The surface that this binder covers is made of a few β-strands, the loops beside them and the edge of a short helix. It offers aromatic and aliphatic side chains, exposed backbone and a scattering of acidic residues. It belongs to a DUF2007 domain-containing protein from Caproiciproducens galactitolivorans.

The target sequence is: MEPWSRSEVYVGYSNSTFQDICSLFEVNKIAYDYHVENQFSGMGRMQDRMAVTRENPDFENLYTIYVAKPDLKQAKRILEQANIQ

The helical, 81-residue minibinder starts as: QDPEDRREVQRLRQLVRLARRAFRQSGSSSVEDLAQFFIAEVRREFPEFRRNPRAFVRSREGRRLKALGRDLVRYYERQQQ

In silico complex, binder last:
Amino acid sequence: MEPWSRSEVYVGYSNSTFQDICSLFEVNKIAYDYHVENQFSGMGRMQDRMAVTRENPDFENLYTIYVAKPDLKQAKRILEQANIQ
Amino acid sequence: QDPEDRREVQRLRQLVRLARRAFRQSGSSSVEDLAQFFIAEVRREFPEFRRNPRAFVRSREGRRLKALGRDLVRYYERQQQ
């Protein structure tokens, strides 16, 4: 899915919420893409990243989910009905 | 990796650490106090927010900060249960 043809429907730091949304979109046949960014990948040496991760085991990854722009309103409605957002 | 994305990640990581420390050090038992502290720190650290709040909250960085605040509150709510 091309970046100019998609909209961000979810951004967050919870892996379980991310997986729930992906499953929900699959059940509802909503095409989606995602990106996972490790917040510590730009921190330099591996030892520094491990120390930061040990201090903050949650919030290590930023999860972003995209849908096609025409699907954005339906996707948001699905998330609201599931009490995710 | 886009240099702006790298800076944004570093800022968000710093806010997570700051919010966790401040919540523990303030003796706050209120999730509302955590939320107010986080908003104050975002306002202090992000001049873009002070300059044009509406534009900032719709930006990619603002949306990520909003998600961070939401998920921090949810995390500490679970810790207090």

Every structure here, and every gain, loss or tie, is a computational estimate rather than a measurement.

The binder uses helices 1 and 5. Helix 1 meets target E37, M43, N56 and F59, while helix 5 runs past target E8, V11, Y13, F59 and L62. Each mutant is compared with the parent sequence, meaning the best design up to that point.

The first mutant combines D5->E and L12->M in helix 1, and is expected to be a much weaker binder. Binder D5 has no lasting contact, and L12 only grazes target Y13 and Q39. The mutant has no reliable binding pose, which such faint contacts do little to explain.

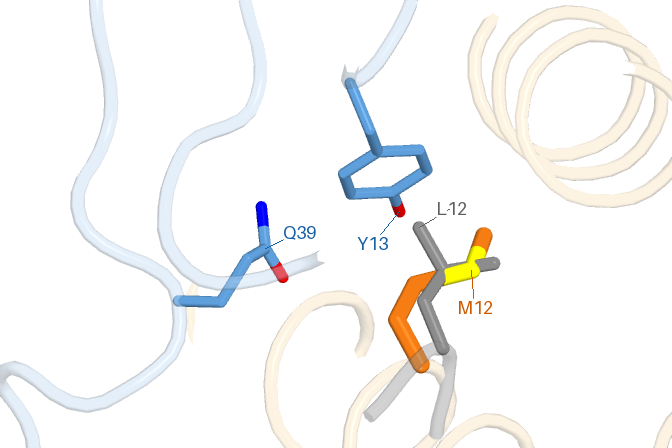
L12->M beside target Y13 and Q39, with the old side chain gray, the new one orange and target residues blue. Here and below, any dashes link polar atoms that lie close in one sampled model; the text goes by what most predictions agree on, which may be fewer bonds.

In helix 5, R64->L is expected to enhance affinity. Both side chains rest against target L62, though the binder shifts its pose. Leucine plausibly suits this hydrophobic neighbor better than a long, charged arginine does. The edit joins the parent sequence.

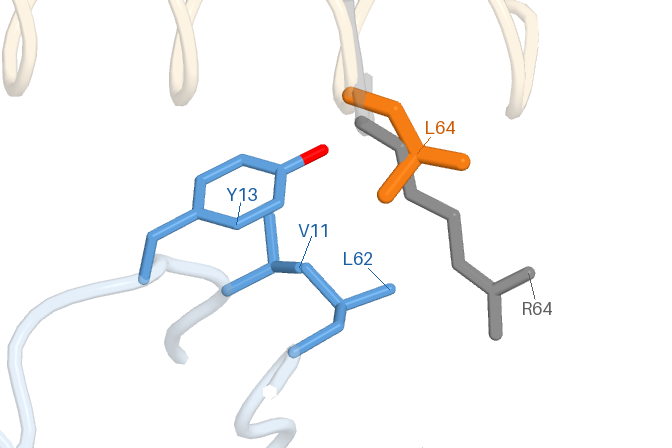
R64->L with target V11, Y13 and L62.

Together, A67->L and D71->I are expected to reduce affinity sharply. In the parent sequence, binder A67 sits against target V11, and D71 hydrogen-bonds to the backbone of target Y13 while touching F59. Leucine may crowd the first site, and isoleucine's side chain cannot make the bond at the second. Either could explain why no convincing pose emerges.

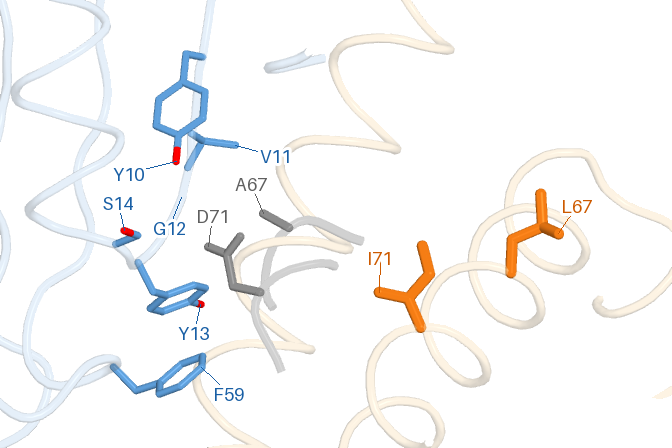
D71->I and A67->L laid onto the parent pose, near target V11, Y13 and F59.

D71->G, made alone, is expected to give a far weaker binder. With the side chain gone, so is its link to the target Y13 backbone, and the binder has no well-defined placement. This suggests the aspartate is an anchor, although glycine may also loosen the helix.

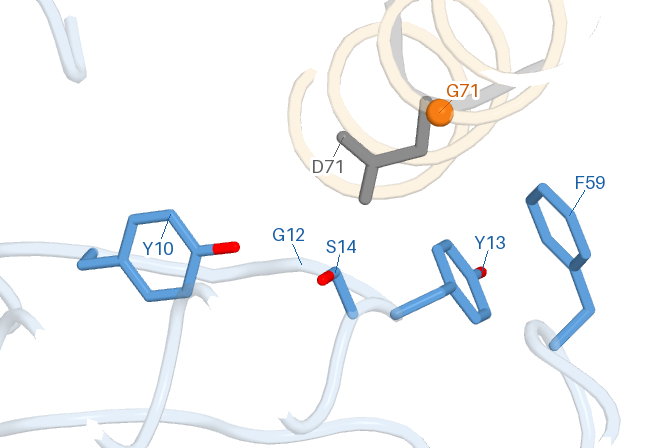
D71->G laid onto the parent pose, near target G12, Y13 and F59.

With D71->Y and R78->H, affinity is expected to fall steeply. Binder R78 only brushes target D58, so suspicion falls on position 71, though this pair cannot settle it. Tyrosine can hydrogen-bond, but its hydroxyl lies much farther out than aspartate's carboxylate. No dependable pose results.

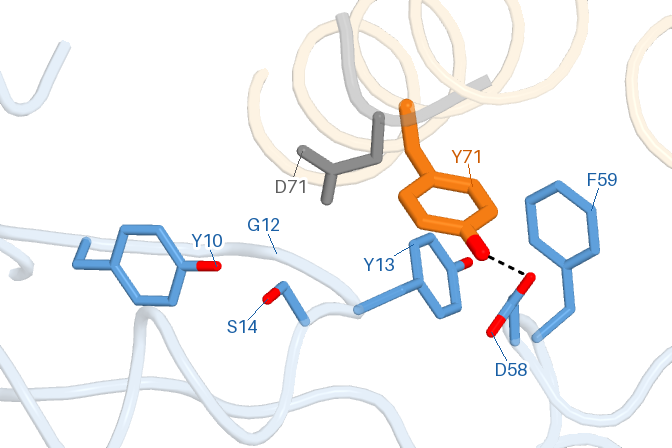
D71->Y with target Y13, D58 and F59.

L64->I is expected to leave affinity about the same. The pose moves, but isoleucine lies against target L62 just as leucine does. Either aliphatic shape seems acceptable, and the parent sequence keeps L64.

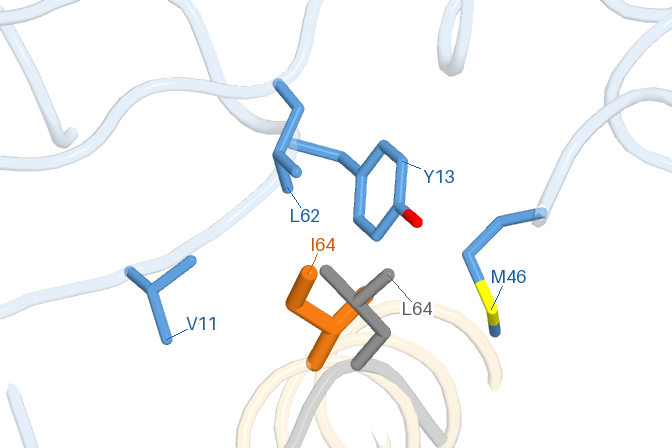
L64->I near target V11, Y13, M46 and L62, with the old binder laid onto the new pose.

A mutant with L64->R and L72->D is expected to be a much weaker binder. The first edit restores the starting arginine against target L62, and the second puts a charge where leucine touches target F59. The starting design holds a pose with R64 and this mutant does not, so aspartate beside the aromatic ring is the likely added cost.

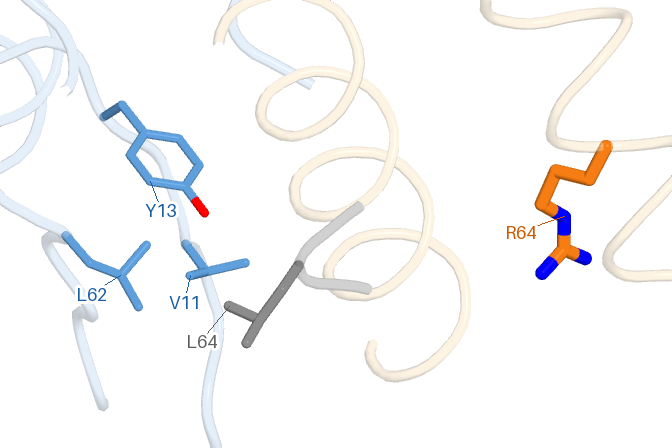
L64->R laid onto the parent pose, near target V11, Y13 and L62.

R70->W is expected to reduce affinity greatly. Binder R70 hydrogen-bonds to the backbone of target V11 and leans on Q85. A rigid indole probably cannot copy the reach of that flexible, polar side chain, and the pose becomes uncertain.

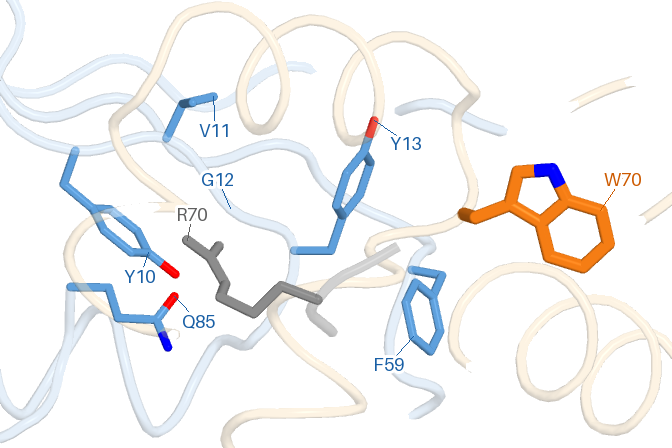
R70->W laid onto the parent pose, near target V11, Y13 and Q85.

For R70->L, a large drop in affinity is also expected. Leucine has no donor for the target V11 backbone, and again there is no trustworthy pose. Since it is much smaller than tryptophan, the shared problem looks more like the loss of arginine's length and polar tip than excess bulk.

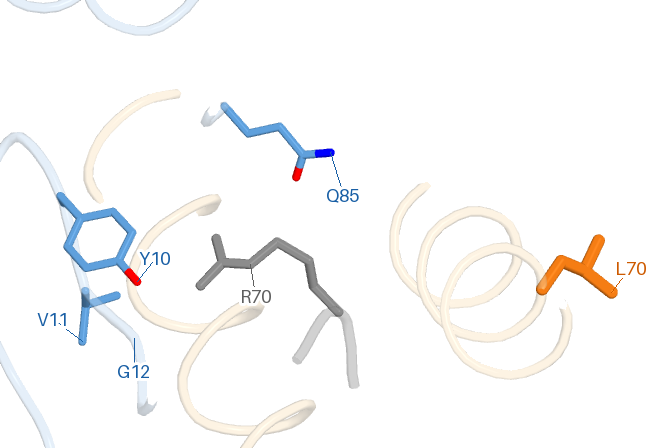
R70->L laid onto the parent pose, near target V11 and Q85.

Pairing L64->A with A67->L is expected to yield a far weaker binder. The edits shrink the side chain on target L62 and enlarge the one on target V11, and the binder finds no settled position. A gap, a clash or both could be responsible.

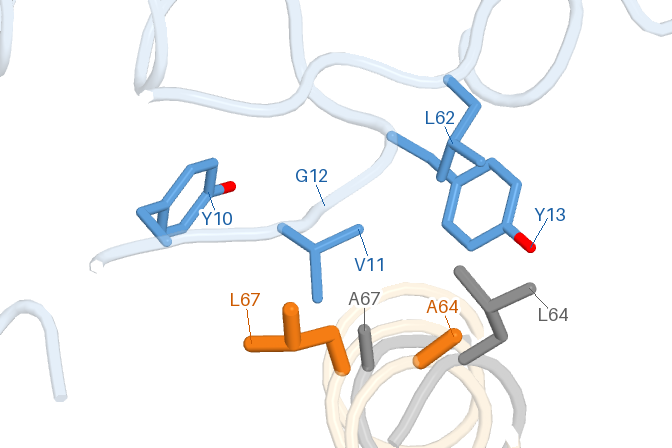
A67->L and L64->A laid onto the parent pose, near target V11, Y13 and L62.

R63->A and L64->F together are expected to reduce affinity substantially. Alanine cannot keep binder R63's salt bridge to target E8, and phenylalanine brings a broad ring to the spot that leucine fills beside target L62. The pose is unreliable, and this mutant cannot separate the two effects.

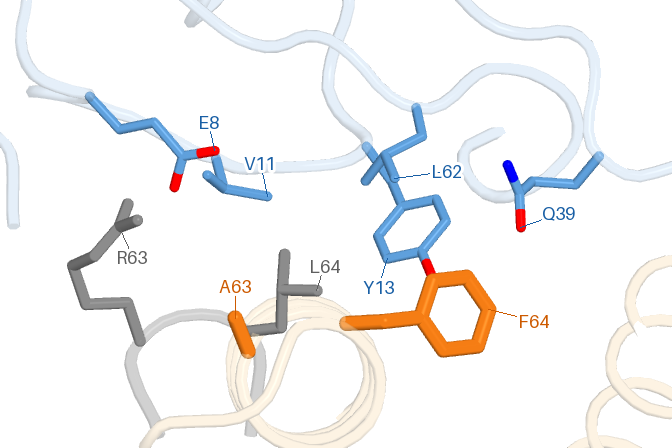
L64->F and R63->A with target E8, V11, Y13 and L62.

Back in helix 1, the mutant carrying L12->S and F23->Y is expected to be a much stronger binder. Neither position has a steady contact in the parent sequence. Now S12 hydrogen-bonds to target Y13 and Q39, and Y23 lies against target P57. A small hydroxyl plausibly suits those polar partners, and aromatic rings often stack well on proline.

The pose also shifts, bringing binder V9 against target E37 and V16 against target Y13, while binder R20 bonds to the backbone of target P57. The credit belongs to the pair, and both edits carry forward.

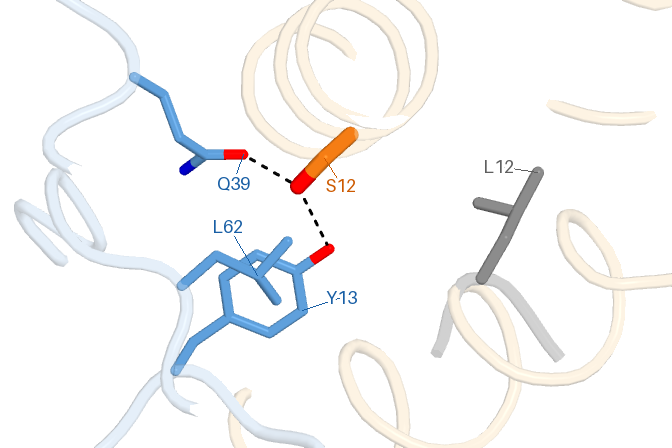
L12->S near target Y13, Q39 and L62, with the old binder laid onto the new pose.

F37->E, in binder helix 2, is expected to make little difference to affinity. Neither residue has a lasting contact with the target, which fits the tolerance of so drastic a swap. The parent sequence retains F37.

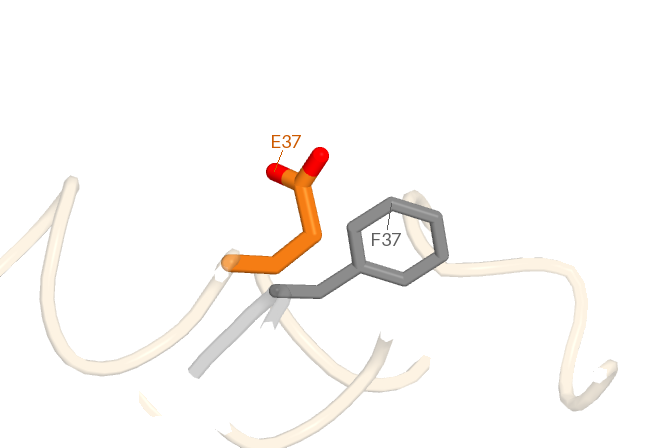
F37->E, with no target residue close enough to draw.

On its own, L64->F is expected to make a far weaker binder. Leucine's contact with target L62 gives way to an uncertain pose, even with binder R63 intact. Leucine, isoleucine and the flexible arginine all fit here, so the wide, rigid ring is probably the wrong shape.

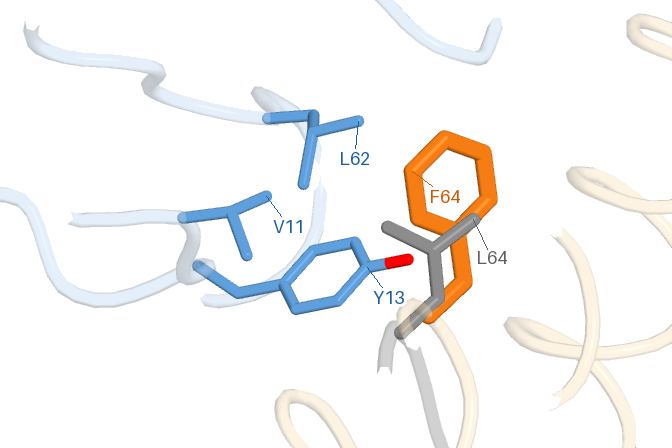
L64->F with target V11, Y13 and L62.

Combining R24->L and R78->Q is expected to cut affinity heavily. These binder arginines only skim target N56 and S16, respectively, yet the mutant has no clear pose. Losing positive charge near an acidic surface might matter, but the contacts offer no real explanation.

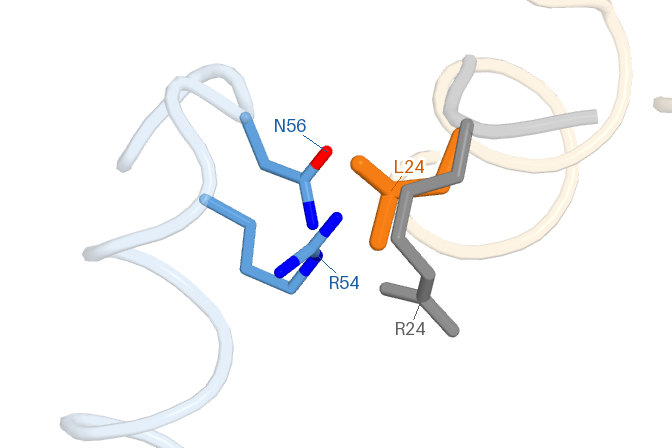
R24->L laid onto the parent pose, near target R54 and N56.

R24->L with A67->E is likewise expected to be a much weaker binder. Besides giving up the faint touch on target N56, it puts a larger, charged side chain against hydrophobic target V11, and no firm pose remains. That looks like a poor match, but R24->L appears in the previous mutant too and could be the cause.

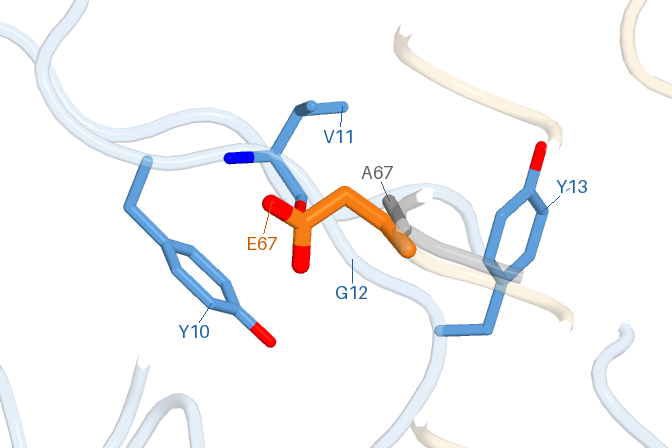
A67->E laid onto the parent pose, near target Y10, V11, G12 and Y13.

The edits R24->H and L68->V are expected to reduce affinity by a wide margin. Binder L68 nestles against target Y13 and F59, and the shorter valine may not reach those rings. The pose is again doubtful. Every mutant that replaces R24 fares badly, but always with a second edit, so its role stays unresolved.

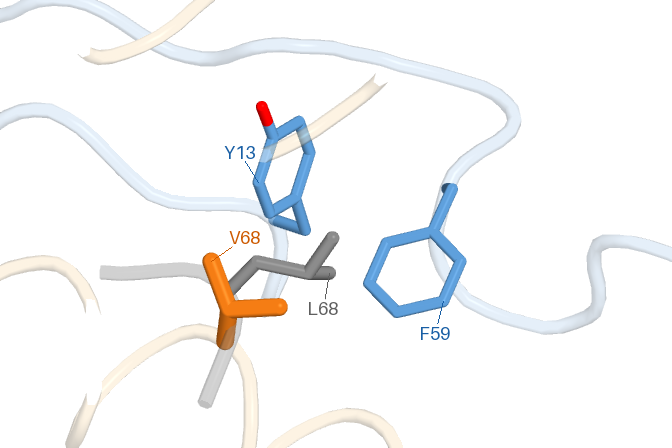
L68->V with target Y13 and F59.

D2->S and S28->P, both in binder loops, are expected to enhance affinity. Neither position holds a contact with the target before or after, and binder R20 loses its bond to the target P57 backbone, so the contacts do not account for the gain. Proline may stiffen its loop, or shedding a negative charge may help. Both edits are kept.

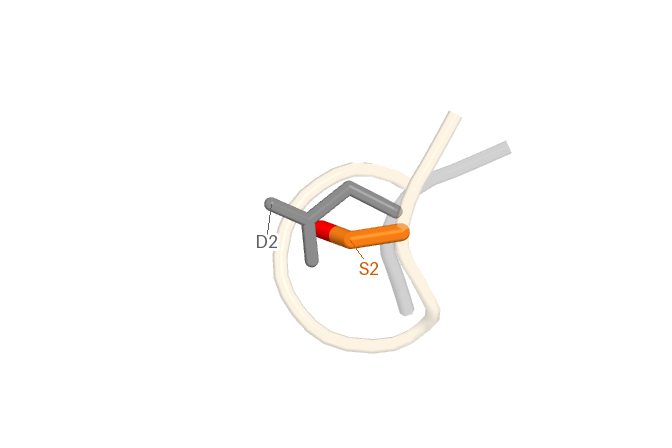
D2->S, with no target residue near enough to show.

This last mutant is the best design overall. It carries D2->S, L12->S, F23->Y, S28->P and R64->L, has a confidently modelled interface, and is expected to be a much stronger binder than the starting design.

Its sequence is: QSPEDRREVQRSRQLVRLARRAYRQSGPSSVEDLAQFFIAEVRREFPEFRRNPRAFVRSREGRLLKALGRDLVRYYERQQQ

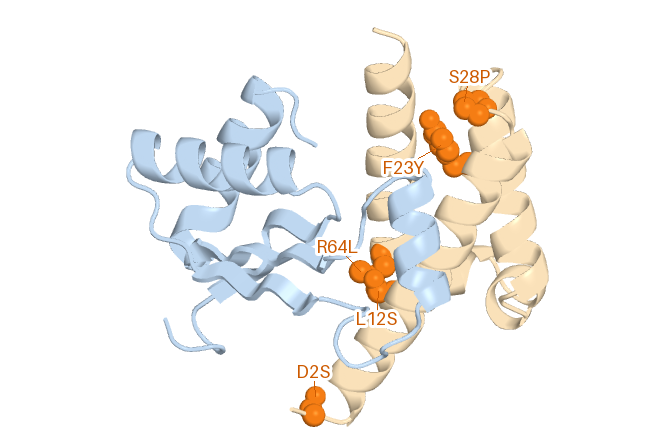
The final complex, with the target pale blue, the binder pale orange and side chains that differ from the start as orange spheres.

For this target, the predictions favor a helix 5 that joins aliphatic packing to polar contacts with exposed backbone. At binder position 64, they favor leucine or isoleucine against target L62, and disfavor phenylalanine. They favor D71 for its bond to the target Y13 backbone, and R70, which ends up against target Q85, over leucine or tryptophan. Paired edits give weaker support for a small A67 on target V11, for L68 and L72 on the aromatic patch around target F59, and for R63 opposite target E8. Binder R60 also pairs with E8 in the final model, and R74 bonds to the target's C-terminal backbone.

On helix 1, the predictions favor a small, polar S12 by target Y13 and Q39, together with an aromatic Y23 on target P57. In the final model, binder V9, R13, V16 and R20 cover target Q39, F40 and their neighbors, and R17 forms a salt bridge with target D48, though none of these binder positions is tested by an edit. The changes to avoid, on these predictions, are swapping D71 or R70 for side chains that cannot reproduce their polar contacts and, more tentatively, adding bulk or negative charge against target V11 and F59.